Client: A tryptophan sits in a loop among the helices of this site on bacterial L-rhamnose 1-epimerase. What suits an antibody Fv there?

Target: MKRVGSITGIKSDKIEYYKKLHAKAWPGVLKKLKECNIRNYSIYLQKIENKHYLFSYFEYTGVDFDKDMKKMAADRITKRWWKETDPTQNPLPEAASKKQVWTNMEEVFHTN

Starting Fv: VH: EVQLVQSGAEVKKPGSSVKVSCKASGGIFTHYAINWVRQAPGQGLEWMGGILVLDGTANYAQKFQGRVTITADESTSTAYMELSSLRSEDTAVYFCARLDITTDDVLDIWGQGTMVTVSS VL: QSVLTQPPSASGTPGLRVTISCSGSSSNIEKADVNWYQHLPGTAPKLLIHSDDKRASGVPDRFSGSKSGTSASLAISGLQSEDEADYYCAADYLETDTIVFGGGTKLTVL

Structure prediction before any mutation:
Amino acid sequence: MKRVGSITGIKSDKIEYYKKLHAKAWPGVLKKLKECNIRNYSIYLQKIENKHYLFSYFEYTGVDFDKDMKKMAADRITKRWWKETDPTQNPLPEAASKKQVWTNMEEVFHTN
Amino acid sequence: EVQLVQSGAEVKKPGSSVKVSCKASGGIFTHYAINWVRQAPGQGLEWMGGILVLDGTANYAQKFQGRVTITADESTSTAYMELSSLRSEDTAVYFCARLDITTDDVLDIWGQGTMVTVSS
Amino acid sequence: QSVLTQPPSASGTPGLRVTISCSGSSSNIEKADVNWYQHLPGTAPKLLIHSDDKRASGVPDRFSGSKSGTSASLAISGLQSEDEADYYCAADYLETDTIVFGGGTKLTVL
Repeated sequence: MKRVGSITGIKSDKIEYYKKLHAKAWPGVLKKLKECNIRNYSIYLQKIENKHYLFSYFEYTGVDFDKDMKKMAADRITKRWWKETDPTQNPLPEAASKKQVWTNMEEVFHTN
Repeated sequence: EVQLVQSGAEVKKPGSSVKVSCKASGGIFTHYAINWVRQAPGQGLEWMGGILVLDGTANYAQKFQGRVTITADESTSTAYMELSSLRSEDTAVYFCARLDITTDDVLDIWGQGTMVTVSS
Repeated sequence: QSVLTQPPSASGTPGLRVTISCSGSSSNIEKADVNWYQHLPGTAPKLLIHSDDKRASGVPDRFSGSKSGTSASLAISGLQSEDEADYYCAADYLETDTIVFGGGTKLTVL
């Protein structure tokens, strides 16, 4: 099992739209997450000083993470979803330099 | 069952505008991109533009940029296409069709068509 | 300014196979999902094929689509008289949310 914690920024004027999207996440997006062995996916919002950030957590239960992520990235419904969510987000500098949205965080504690 | 029902036929003079409505029922309207496609007599299908209801983003074919405006009203589940500065060559049947952004089908449900005749 | 070229007409014999081509370029067909529509005059178009080669719900399996390089093709096997219609390819560009139709092919069943 792999646990992934990540952070990105979110545009303040897009927060309500982002929440609206996730309140009724598309069934095809949820199905593809399961097909790619992702579970317990949570996204948290926090304001830090005058900027807003999203923190995410998920668990990966598959055998080949890179293959499953490529399968997700090729999915048409998932691409449509990202066309809606990507414009709302502000990647941190290191993610932006790699043309990515999320920055992975170091896991410093885990218990069962 | 998903349906798209369009407004009735129109006869217009050159230089005027026409606004055609497309009312959706039986699905989740905010999941639709409503597209407009026309067919002039003896001609093929021609995409004019579309709007994603969810975010209000409209895109237009270059040929119609500046003359066409596509809008949507979530409260009535209705999309509109307005074409301005009408010419005789704008005489056509105008269709609305949906793209449901949560599926892989593209333009799978169509309205019945609205005849617009432009004559002096 | 994308152009998708279809033959203006095609004909086929009942029970046999016919193909309808849709020619473009590396800047249109290769970068798009190709869809196919059947259009009977006086009615609304009907989706046959989406995503290059996937049949829409309720479409018989004798209809098939393919895409290779700068070209796409619709094949109809076991041709029937009711297949006589106009057929359009369309390029669906996800990145720009735009659609381009081919010029259409009138299929006659002889």

Consultant: Every structure and outcome here is predicted, and none rests on measurement. Numbering is sequential along each chain. Binder residues are marked heavy or light; the rest are the target's.

Client: What does heavy L54N/D104Y do?

Consultant: Predicted binding is about unchanged, so the start remains the running best. Heavy 54 trades packing on Glu84 for a hydrogen bond to Tyr17, while heavy Tyr104 only grazes Ile77. Heavy Thr102 gains a backbone hydrogen bond with Gly28 and heavy Asp105 meets Arg76, but heavy Leu99 stops resting on Arg80. These changes may cancel.

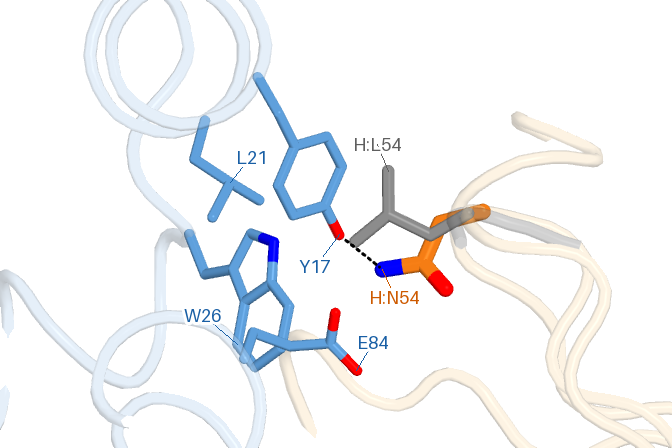
Heavy L54N, old side chain gray and new orange, with target Tyr17, Leu21, Trp26 and Glu84 in blue. These views use one predicted model apiece and draw its polar contacts as dashes; some don't hold up in repeat predictions, and the text doesn't count them.

Client: And heavy L52I/light D97S?

Consultant: This design is predicted to bind worse. Light Asp97 formed salt bridges with Arg80 and Lys83, whereas heavy Leu52 hardly reached Glu84. Losing the charge is the likelier cause, though no reliable pose emerges to check.

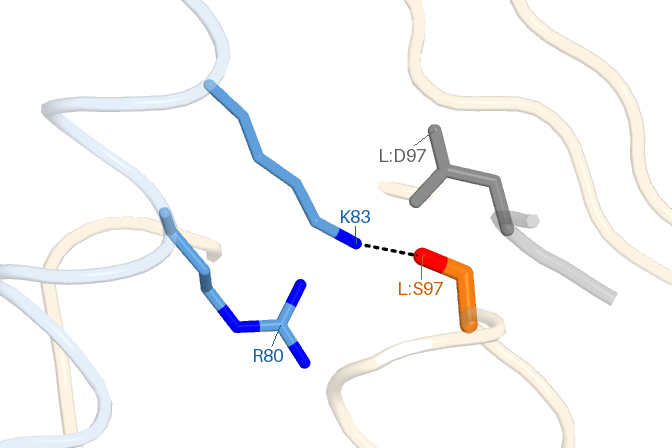
Light D97S with target Arg80 and Lys83.

Client: Heavy L54W alone?

Consultant: A large predicted loss. Leucine lay against Glu84, and the tryptophan design cannot be placed confidently. The double ring may be too bulky there.

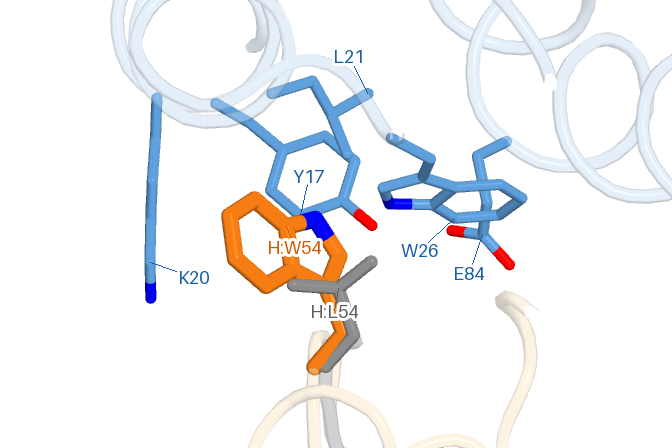
Heavy L54W, overlaid on the earlier pose, with target Tyr17, Trp26 and Glu84.

Client: What about heavy D104T/light K31D?

Consultant: It is predicted to bind better and becomes the running best. Heavy 104 skims Ile77 before and after, and light 31 has no lasting contact either way. The benefit looks indirect: heavy Asp105 now forms a salt bridge with Arg76. The Gly28 backbone bond also appears, but it accompanied heavy L54N/D104Y without a net gain. Neither swap can be credited alone.

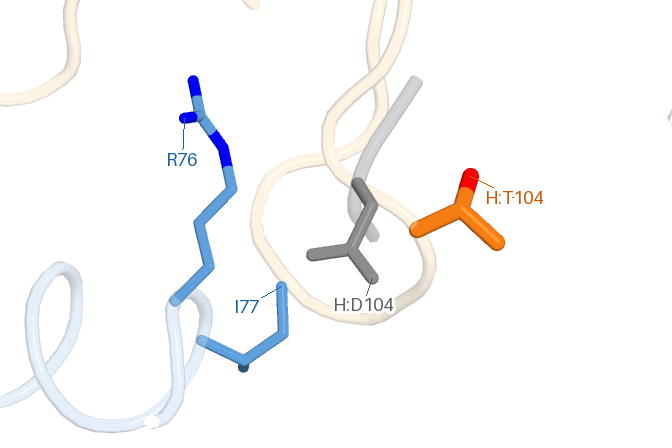
Heavy D104T with target Arg76 and Ile77.

Client: On that background, light L94I?

Consultant: Predicted binding holds about level, and leucine stays. It touched Arg76, Lys79 and Arg80, with a backbone hydrogen bond to Lys83; isoleucine keeps only the arginines. Light Asp97 loses its bridge to Lys83, perhaps offset by light Glu95 pairing with Lys79 and heavy Thr103 meeting Pro27.

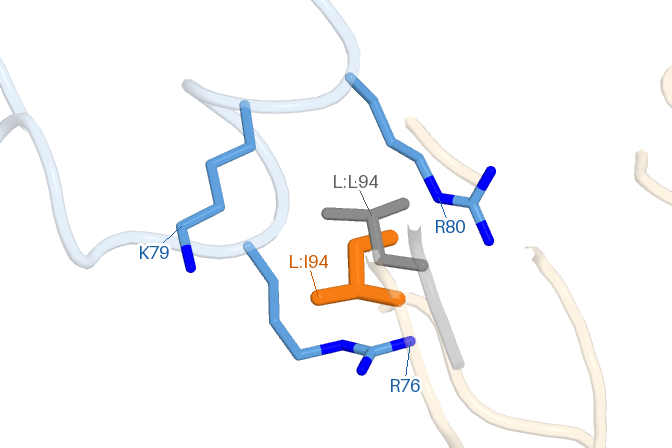
Light L94I with target Arg76, Lys79 and Arg80.

Client: Light D92W/L94Q?

Consultant: That design is predicted to bind far worse. It removes light Asp92's charge pairing with Arg76 and puts a polar amide where leucine lay along the basic side chains. Either could hurt, and there is no dependable pose to consult.

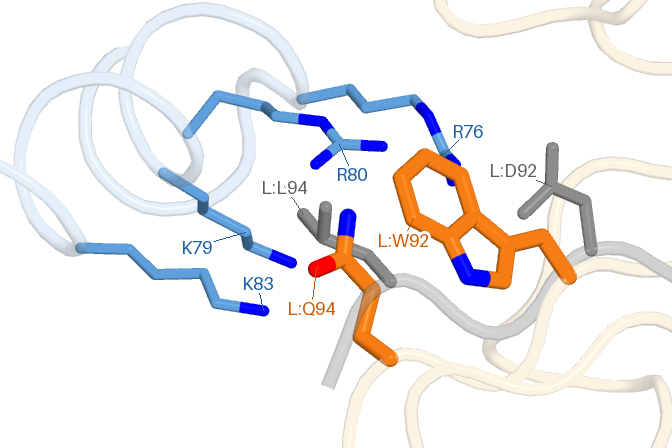
Light D92W/L94Q, overlaid on the earlier pose, with target Arg76, Lys79, Arg80 and Lys83.

Client: How does heavy L99R/I101F fare?

Consultant: A predicted gain, and both swaps carry forward. Heavy Phe101 covers Trp26 and Arg80 as isoleucine did, and heavy Thr103 settles against Pro27. Yet heavy Arg99, replacing a leucine that grazed Arg80, brings positive charge near Arg76 and Arg80, and light Asp97 loses its Lys83 bridge. The contacts do not readily explain this gain.

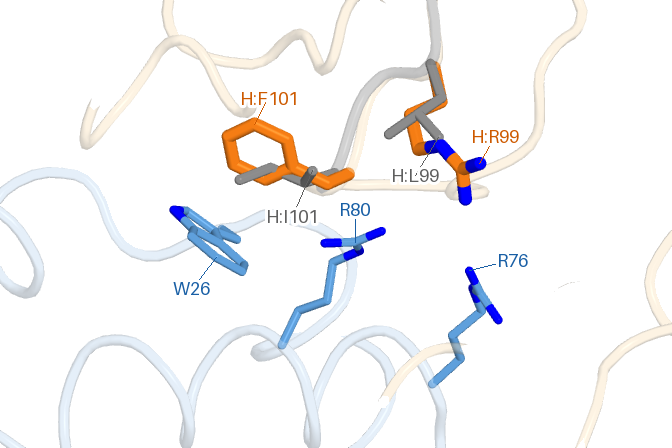
Heavy L99R/I101F with target Trp26, Arg76 and Arg80.

Client: Then heavy F101V?

Consultant: The valine design is predicted to bind better, making it the running best. Both side chains contact Trp26 and Arg80, so an aromatic ring seems unnecessary. A compact hydrophobic group may fit between them with less strain.

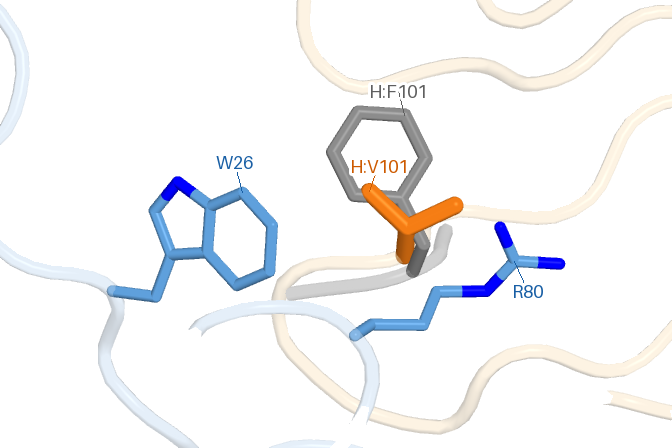
Heavy F101V with target Trp26 and Arg80.

Client: What happens with heavy D55F?

Consultant: The predicted loss is large. Aspartate sat against Glu84 despite their like charges; phenylalanine removes that repulsion and also reaches Tyr17, Leu21 and Trp26. However, heavy Val101 loses Trp26 and heavy Leu54 loses Glu84, suggesting that the ring displaces more useful packing.

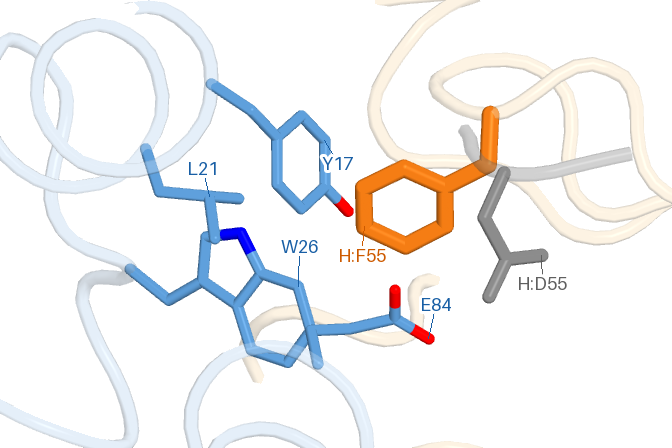
Heavy D55F with target Tyr17, Leu21, Trp26 and Glu84.

Client: And heavy V101F/light D33S?

Consultant: It is predicted to bind worse. Heavy 101 keeps its partners, but returns to the ring already less favored than valine. Light Ser33 only brushes Arg76, where aspartate made a salt bridge, which may add to the cost.

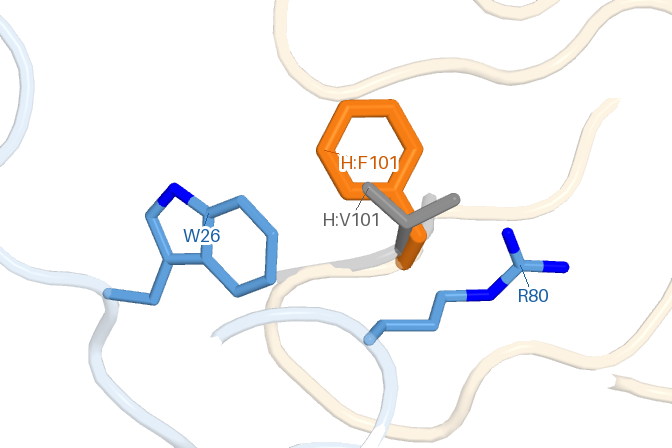
Heavy V101F with target Trp26 and Arg80.

Client: Light D33T/D92G?

Consultant: Together they bring a large predicted loss. Both aspartates formed salt bridges with Arg76. Threonine offers a neutral hydrogen bond, glycine scarcely reaches it, and light Leu94 slips off it too. Arg76 appears to want negative charge around it.

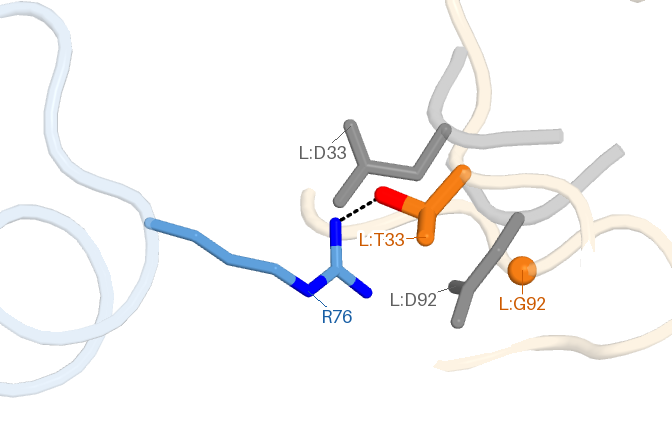
Light D33T/D92G with target Arg76.

Client: What does heavy D105F give?

Consultant: A design predicted to bind far worse. In the running best, heavy Asp105 lies against Arg76 and Arg80 and forms salt bridges with both. Phenylalanine cannot supply that charge, the probable cause, although its pose is uncertain.

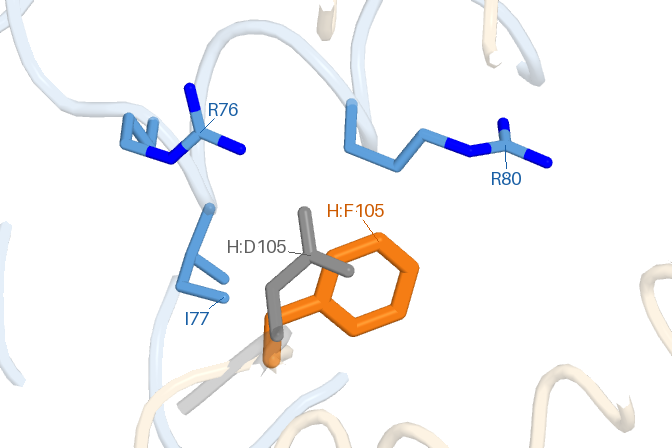
Heavy D105F with target Arg76, Ile77 and Arg80.

Client: How about heavy L54I/light D97Y?

Consultant: This pair is a large predicted loss. Heavy 54 moves from Glu84 to Tyr17 and Leu21, while light Tyr97 merely leans on Arg80, where aspartate paired with its charge. Heavy Asp105 also loses its packing there. New heavy-chain contacts with Lys20 and Lys24 apparently cannot make up for a looser hold on Arg80, though either swap could be responsible.

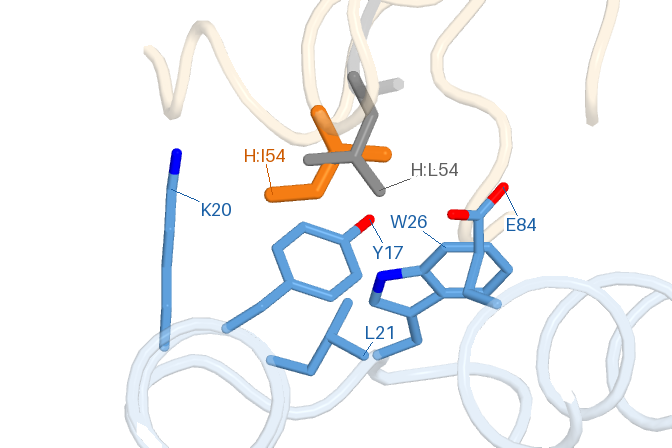
Heavy L54I with target Tyr17, Lys20, Leu21 and Glu84.

Client: Heavy L54S/D55L?

Consultant: It is predicted to bind far worse. Heavy Ser54 gives up leucine's contact with Glu84 and finds no stable replacement; heavy Leu55 touches Tyr17 and Glu84. Lost packing may matter, and once more, removing the like charge does not rescue a design.

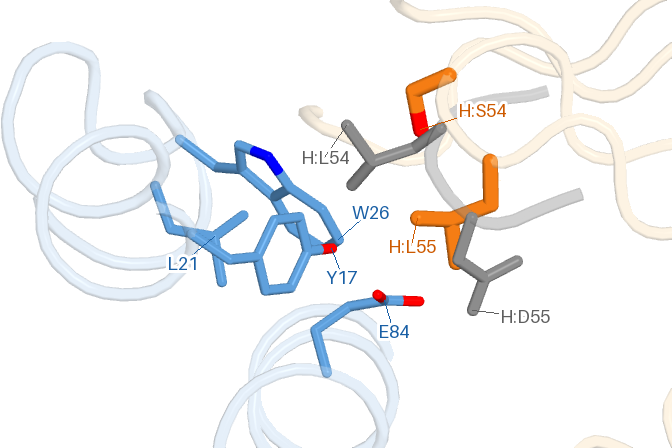
Heavy L54S/D55L with target Tyr17, Leu21, Trp26 and Glu84.

Client: And heavy L52F/R99L?

Consultant: A large predicted loss follows. Heavy Phe52 presses on Arg80, which leucine only skimmed, and heavy Leu99 sheds the charge repulsion but holds no steady contact. Light Asp97 regains Lys83, while heavy Thr103 leaves Pro27. Heavy Arg99 may support its loop's shape, or the new ring may crowd Arg80.

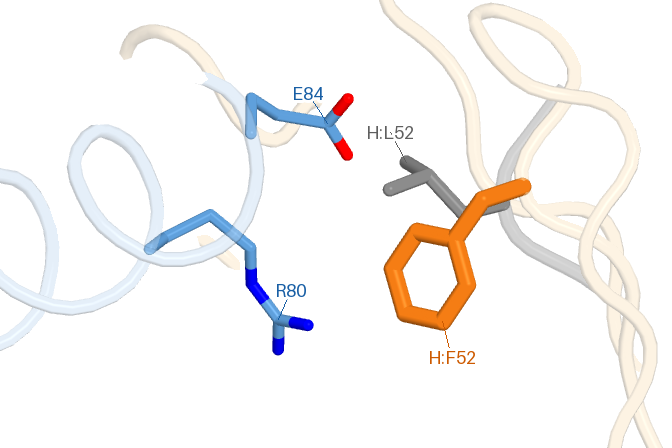
Heavy L52F with target Arg80 and Glu84.

Client: What about heavy T102Y?

Consultant: The design is predicted to bind far worse. Tyrosine keeps threonine's Trp26 packing and Gly28 backbone bond, adding a hydrogen bond to Trp26 and contact with Pro27. Heavy Thr103 loses Pro27, hinting at crowding, but the contacts hardly explain so large a loss.

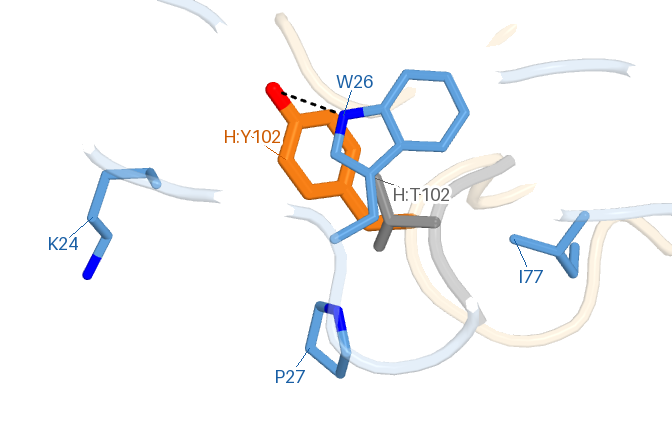
Heavy T102Y with target Lys24, Trp26, Pro27 and Ile77.

Client: Which design comes out best overall?

Consultant: The one carrying heavy L99R/I101V/D104T and light K31D, which is predicted to bind far better than the start.

Its sequence: VH: EVQLVQSGAEVKKPGSSVKVSCKASGGIFTHYAINWVRQAPGQGLEWMGGILVLDGTANYAQKFQGRVTITADESTSTAYMELSSLRSEDTAVYFCARRDVTTTDVLDIWGQGTMVTVSS VL: QSVLTQPPSASGTPGLRVTISCSGSSSNIEDADVNWYQHLPGTAPKLLIHSDDKRASGVPDRFSGSKSGTSASLAISGLQSEDEADYYCAADYLETDTIVFGGGTKLTVL

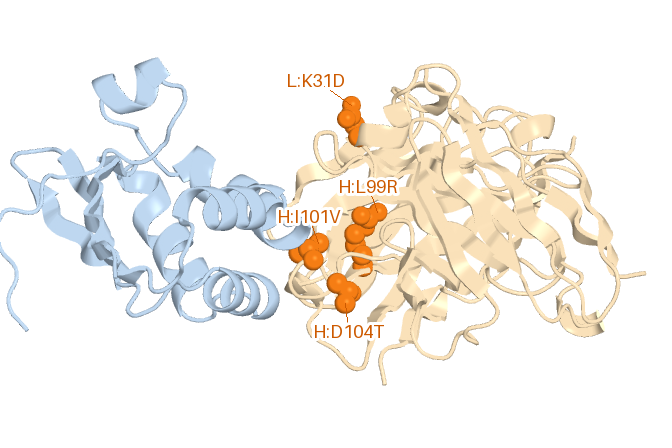
The whole final complex, target pale blue and binder pale orange, with side chains that differ from the start as orange spheres.

Client: So what does this target want from a binder?

Consultant: The predictions favor carboxylates around its arginines: light Asp33 and Asp92 at Arg76, light Asp97 at Arg80, and heavy Asp105 spanning both. Light 94 adds aliphatic packing, with leucine and isoleucine about equal.

Along Trp26, Pro27 and Gly28, they favor compact, branched side chains: heavy Val101, Thr102 and Thr103. Heavy Arg99, heavy Thr104 and light Asp31 are worth keeping, though each arrived with another swap. Beside Glu84, heavy Leu54 and Asp55 remain unbeaten.

They argue against removing the acids that meet the arginines, and against aromatic rings at heavy 54, 55, 102 or 105. Extra contacts, or relief of an apparent charge repulsion, do not by themselves bring a predicted gain.